Substitutions in a minibinder against a Streptomyces DUF6924 protein

The target, a DUF6924 domain-containing protein from Streptomyces: MRVLPKTDADYPPMLLVRTDYRDDDAWQRVLDALDKPWVFDEDDEDNGRSKEEIVRVDDPAWADATPADVLAALTAPEDRDSDGGGDEDGEDAAESGWPVVFLADRASMEGPEPTLLAVSPDPEERTAPYRIPALETPHEMHCNLAIANMDFDEFGD

The starting binder, a helical design of 80 residues: RRRRRRRGEMVRKIRDFFEEAVERGKDLDEVYRFKRGLIIRSEERHADLLDEEDREDFEEVLEMFEDVFREVKREERRRQ

The site on the target combined nonpolar side chains (Tyr11, Trp38, Phe40, Ile147, Met150, Phe155) with many acidic ones (Asp10, Glu52, Glu53, Glu136, Glu140, Glu154). The binder met it mainly through its first two helices. All structures here were modeled, so every effect on binding is a prediction and none is a measurement. Each variant was made from, and compared with, the best design up to that point, called the template. Substitutions always refer to the binder.

1. With Ser42 to Gln and Met64 to Leu, the complex was predicted to be about as tight as the template's. In helix 2, binder Ser42 had hydrogen-bonded to target Asn144, whereas the longer Gln lay against target Met150 and Phe155. Binder position 64, in helix 3, had no lasting contact as either residue.

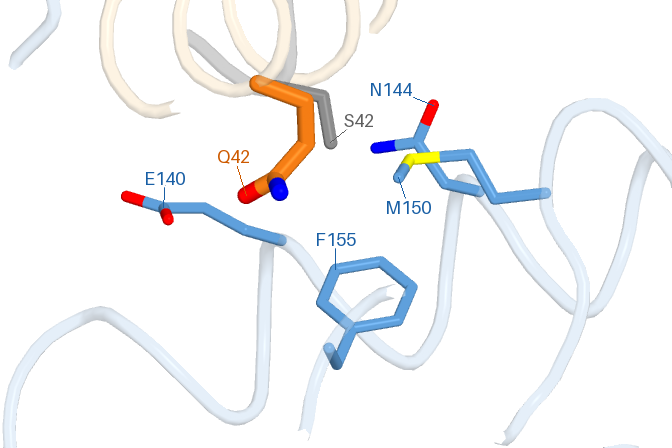
Ser42 to Gln near target Asn144, Met150 and Phe155, with the old side chain gray, the new one orange and target residues blue. Here and below, any dashes link polar atoms that lie close in one sampled model; a bond that most other predictions lack is treated as absent in the text.

2. Lys35 to Arg and Leu38 to Tyr, both in helix 2, made the modeled binder less sticky toward the target. Arg kept the salt bridge to target Glu52 but lost the hydrogen bond and packing with target Tyr11. Tyr picked up target Glu140 and Asn144 while losing Phe40. Either larger side chain may have fitted poorly.

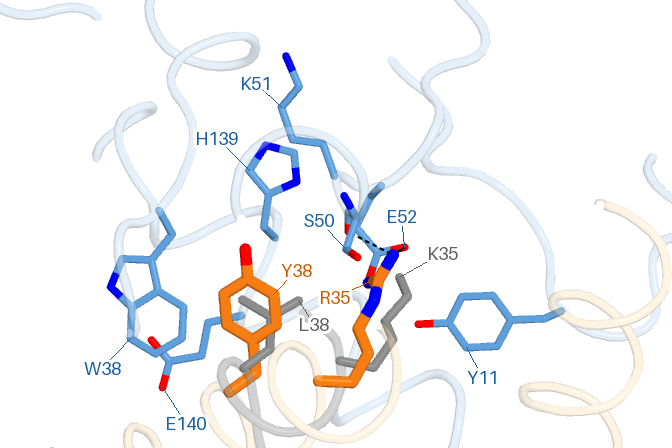
Leu38 to Tyr and Lys35 to Arg, with target Tyr11, Trp38 and Glu52.

3. Carrying Val61 to Ala, the binder was expected to attach about as firmly as before. Val had rested on target Asn149, which the smaller Ala only grazed. Binder Phe58 and Phe65, also in helix 3, now reached target Met150 and Ile147, perhaps making up the difference.

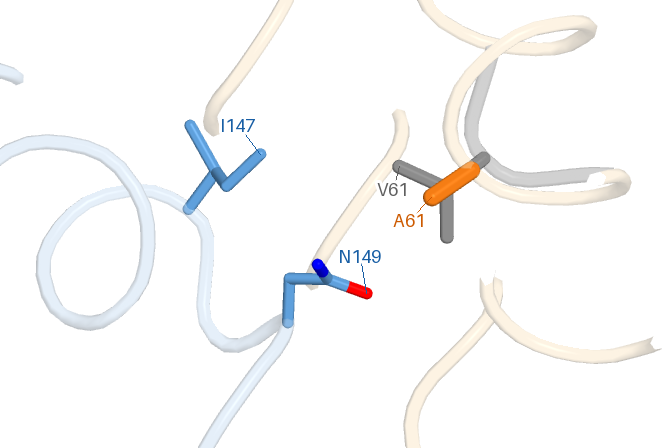
Val61 to Ala beside target Ile147 and Asn149.

4. Leu38 to Met together with Arg41 to Leu gave a looser predicted complex. Met kept all of Leu38's contacts and added target Glu140 and Asn144. One turn along helix 2, the new Leu still touched target Trp38, but Arg's packing on target Glu140 and salt bridge to Glu136 were gone. Position 41 looked the likelier cause, though it was not changed alone.

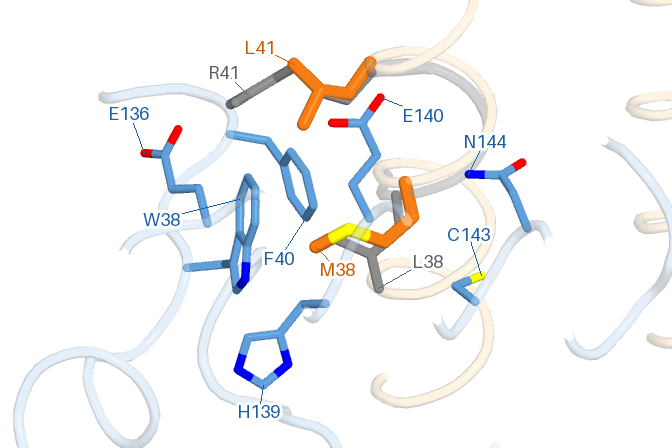
Leu38 to Met and Arg41 to Leu, with target Trp38, Phe40, Glu136 and Glu140.

5. Glu30 to Trp left the binder's computed stickiness about the same. The large ring settled against target Arg49 and Ser50, which Glu had scarcely reached from helix 2. Covering more of this polar surface apparently offered little.

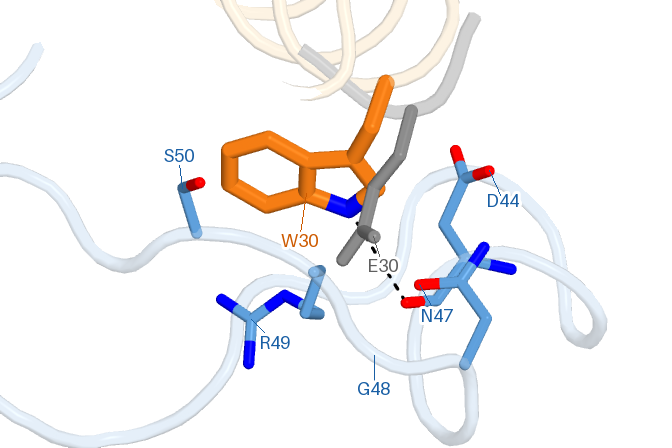
Glu30 to Trp near target Arg49 and Ser50.

6. With Lys35 to His, the binder was predicted to attach more firmly. His gave up target Tyr11, replaced the salt bridge to target Glu52 with a hydrogen bond, and packed against target Lys51, Glu52 and Cys143. A compact, mostly neutral ring may suit this spot, between opposite charges, better than a long cation. This variant became the template.

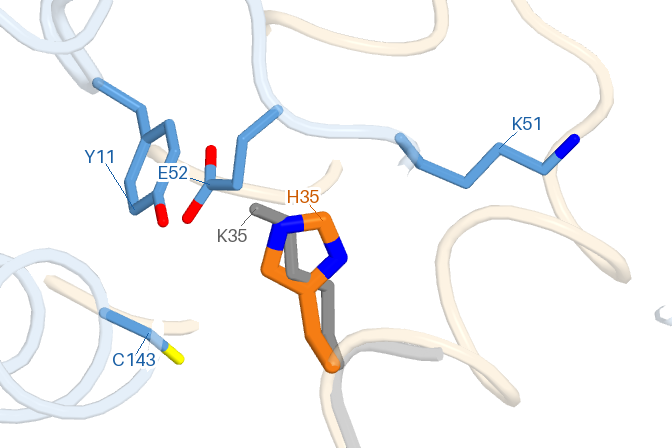
Lys35 to His among target Tyr11, Lys51, Glu52 and Cys143.

7. The complex bearing Arg24 to Lys and Phe34 to Leu was predicted to be far looser. In helix 1, Lys failed to keep Arg's salt bridge to target Glu53, and binder Lys26 lost its own bridge to that residue. In helix 2, Leu retained target Trp38, Phe40 and Ser50 but not Lys51. Both the lost charge pairing and the missing aromatic ring could have contributed.

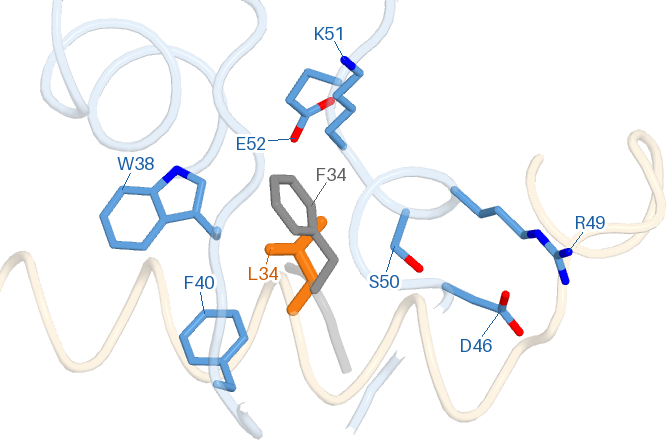
Phe34 to Leu beside target Trp38, Phe40, Ser50 and Lys51.

8. Ser42 to Gln, this time alone, rendered the binder less sticky in the model. Gln again traded the hydrogen bond with target Asn144 for contact with target Met150 and Phe155. Binder His46 lost its hold on target Met150 and the Glu154 backbone, which suggested that Gln was intruding on a neighbor.

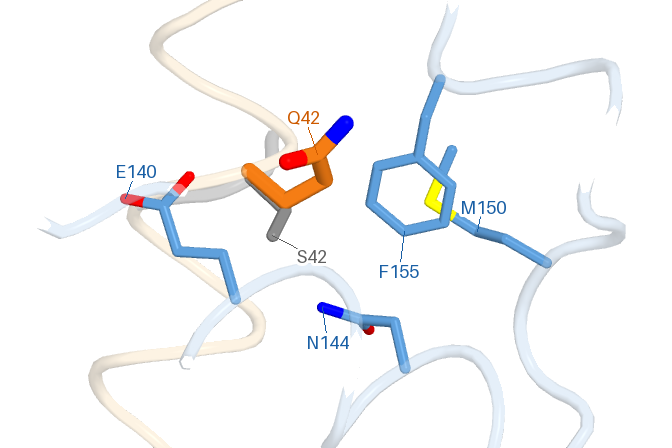
Ser42 to Gln with target Glu140, Asn144, Met150 and Phe155.

9. Carrying Glu30 to Gln and Arg45 to Glu, the binder was expected to attach less firmly. In this template binder Glu30 formed a salt bridge with target Lys51, while Gln simply leaned on target Arg49. Binder Arg45, in helix 2, had bonded to target Thr137 and Glu140. Its replacement put a negative charge beside that glutamate, a plausible source of repulsion.

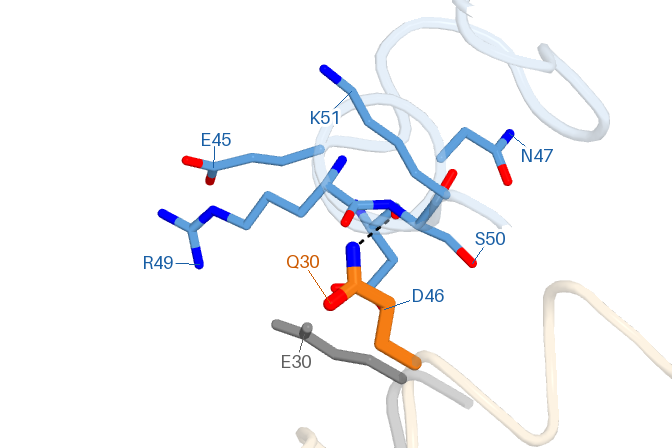
Glu30 to Gln near target Arg49, Ser50 and Lys51.

10. With Phe17 to Tyr and Arg41 to Ala, the modeled complex was looser. In helix 1, Tyr lay on target Tyr11 as Phe had. Ala kept target Trp38 but was too short for Glu140 and had no way to bond to Glu136 or the Val39 backbone as Arg's side chain could. As in variant 4, shortening position 41 was a suspect, but it was not isolated.

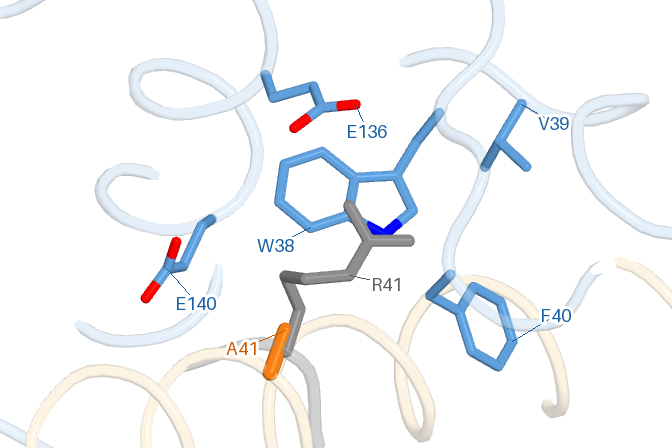
Arg41 to Ala with target Trp38, Val39, Glu136 and Glu140.

11. Arg4 to Tyr and Arg24 to Gln lowered the binder's predicted stickiness. Position 4, in the binder's N-terminal loop, had no stable contact before or after. Neutral Gln lost the salt bridge to target Glu53, and binder Lys26 again let go too. Leaving that acid without a partner may have mattered in this template.

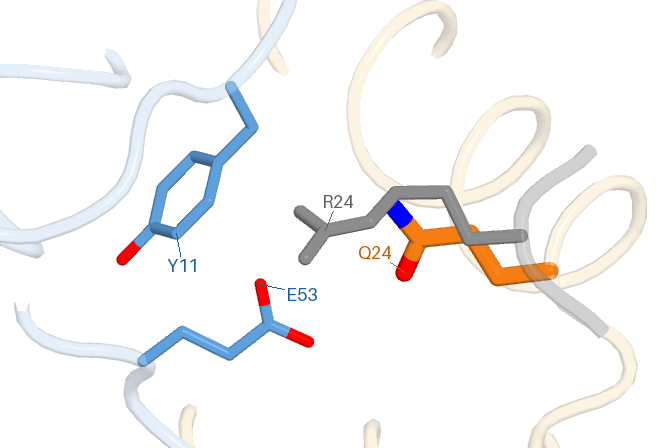
Arg24 to Gln near target Tyr11 and Glu53.

12. Given Phe17 to Leu and Glu20 to Gln, the binder was predicted to attach far more firmly. Leu preserved the packing on target Tyr11. Binder Glu20 had sat near the like-charged target Asp10, and Gln removed that charge while hydrogen-bonding to the target's Tyr11 backbone. Binder Arg12 and Lys13 now engaged target Asp10 as well. Less repulsion and a smaller side chain at 17 may together have let helix 1 seat better. Both substitutions entered the template.

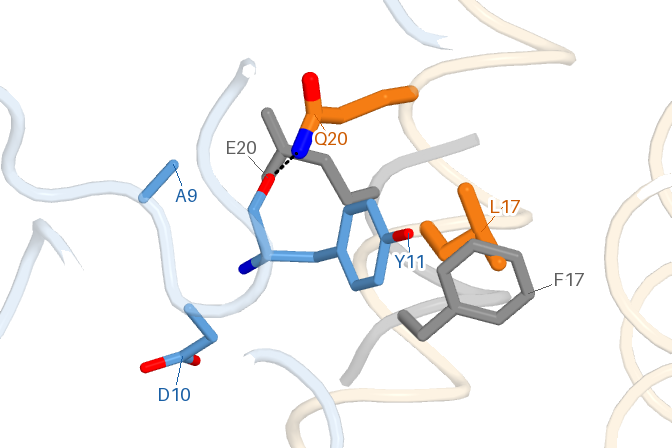
Glu20 to Gln and Phe17 to Leu beside target Ala9, Asp10 and Tyr11.

13. On the new template, Ser42 to Gln gave a looser computed complex. Ser had now been nestled against target Glu140, with a backbone hydrogen bond to it. Gln instead reached target Asn144, Met150 and Phe155, and binder His46 lost the latter two. Binder Arg45 also released target Thr137, consistent with crowding.

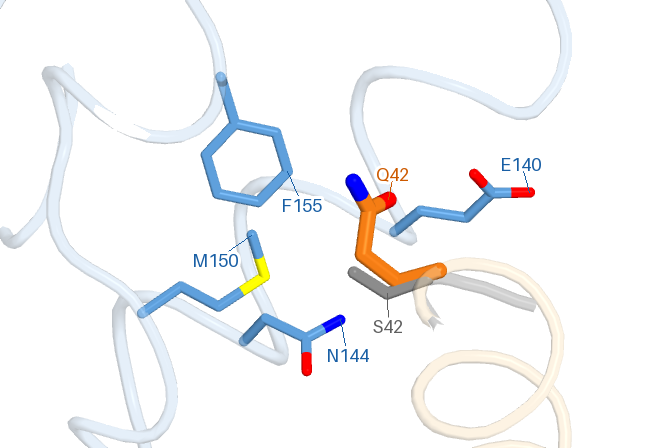
Ser42 to Gln amid target Glu140, Asn144, Met150 and Phe155.

14. Arg3 to Thr with Phe58 to Tyr made the modeled binder stickier. Thr, in the N-terminal loop, gave up a salt bridge to target Glu154, and Tyr, like Phe, only brushed target Asn149 and Met150. Those contacts did not explain the gain. Elsewhere, binder His46 moved its hydrogen bond to the target's Phe155 backbone, and binder Glu9 and Leu49 met target Ala148 and Asp157, respectively. Both substitutions were carried forward.

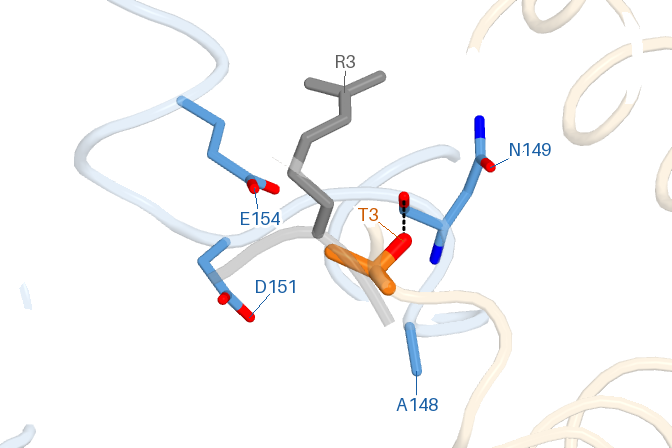
Arg3 to Thr near target Asn149, Asp151 and Glu154.

15. Carrying Arg41 to Met and Arg45 to Asn, the binder was expected to hold about equally well. The salt bridges to target Glu136 and Glu140 disappeared, as did contacts with target Thr137 and Phe155 from position 45. However, Met packed on target Trp38, Phe40 and Glu140, and Asn hydrogen-bonded to Glu140. Reach at 41 and a polar partner at 45 thus seemed able to stand in for positive charge.

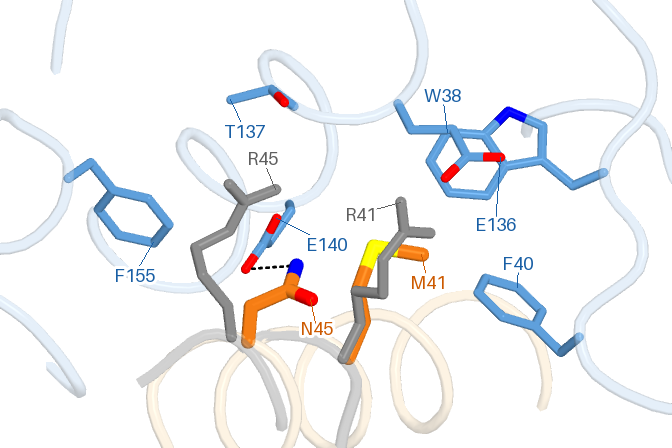
Arg41 to Met and Arg45 to Asn, with target Trp38, Phe40, Glu136 and Glu140.

16. With Phe34 to Tyr, the predicted complex was about as tight as the template's. Tyr stayed on target Trp38 and Ser50, leaving Phe40 and His139 for Lys51. The position appeared to tolerate a hydroxyl on the ring without profiting from it.

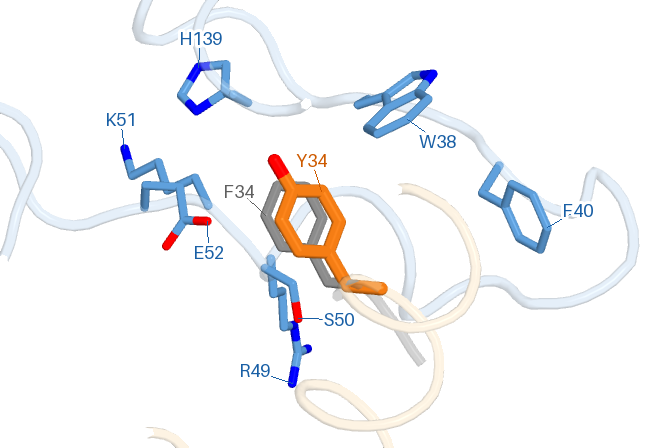
Phe34 to Tyr with target Trp38, Phe40, Ser50, Lys51 and His139.

17. Ser42 to Gln, applied to this template, reduced the computed stickiness. Gln once more left target Glu140 for Asn144, Met150 and Phe155. Binder Arg45 lost target Thr137 and Phe155, and binder His46 lost target Met150. The longer side chain seemed to win contacts at its neighbors' expense.

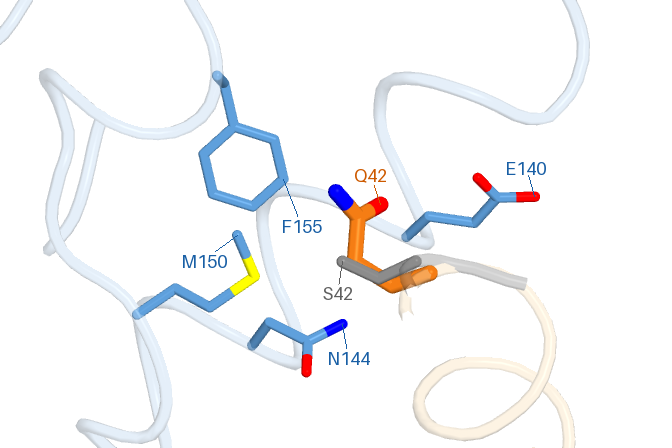
Ser42 to Gln beside target Glu140, Asn144, Met150 and Phe155.

18. Bearing Lys26 to Ser and Arg33 to Gln, the binder was predicted to attach with similar firmness. Lys, in the loop before helix 2, had by now only skimmed target Lys51, and Ser made no lasting contact. Arg and Gln alike barely reached target Asn47. Neither charge seemed to be doing much.

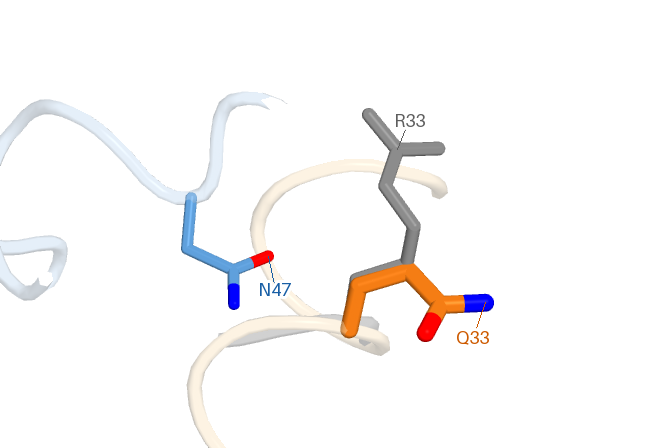
Arg33 to Gln near target Asn47.

19. Arg12 to Lys with Arg24 to Gln left the modeled complex about as tight as before. In helix 1, Lys preserved both the packing and the salt bridge with target Asp10. Gln lost the bridge to target Glu53, as in variant 11, but with no evident net cost. The better-seated helix may have depended less on it.

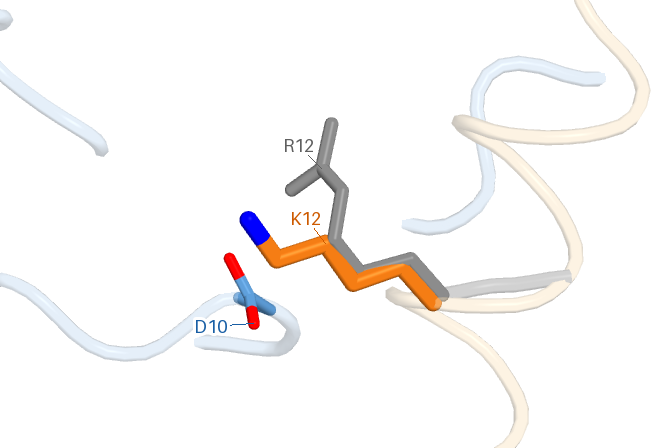
Arg12 to Lys beside target Asp10.

The best design was variant 14, predicted to bind far better than the start. It combined Arg3 to Thr, Phe17 to Leu, Glu20 to Gln, Lys35 to His and Phe58 to Tyr.

Its sequence: RRTRRRRGEMVRKIRDLFEQAVERGKDLDEVYRFHRGLIIRSEERHADLLDEEDREDYEEVLEMFEDVFREVKREERRRQ

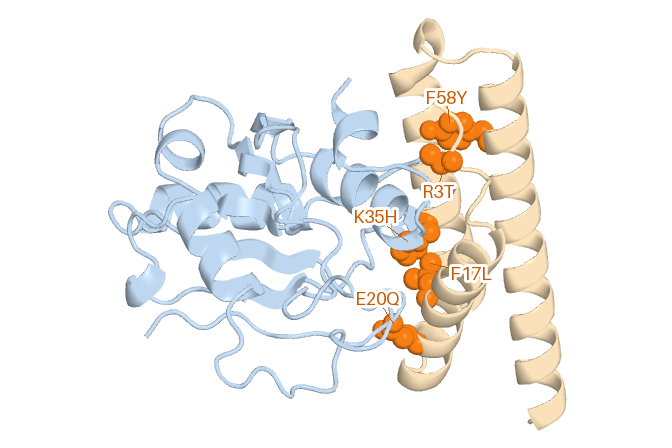
The whole final complex, with the target pale blue, the binder pale orange and the side chains that differ from the start as orange spheres.

For this target, the predictions favored a helix 2 anchored by an aromatic residue at binder position 34 and Leu at 38, both on target Trp38 and Phe40. They favored His at 35 against target Glu52 and Cys143, and a long Arg or Met at 41 reaching target Glu140. They also favored a small Ser at 42, apparently leaving His46 room on target Met150 and Phe155, and Arg or Asn at 45 to bond with target Glu140.

In helix 1, the preferred arrangement paired Leu17 with neutral Gln20 at target Tyr11 and placed Arg or Lys at 12 by target Asp10. Binder Met10, Lys13, Ile14 and Ile39 covered target Ile147 to Asn149, though they were never varied.

The predictions argued most directly against Gln at 42. Evidence from paired substitutions also cautioned against acids at 20 or 45, a shortened side chain at 41, Arg35 with Tyr38, and Lys24 with Leu34. Despite the acidic site, several of the binder's positive charges could be removed without a predicted loss of affinity.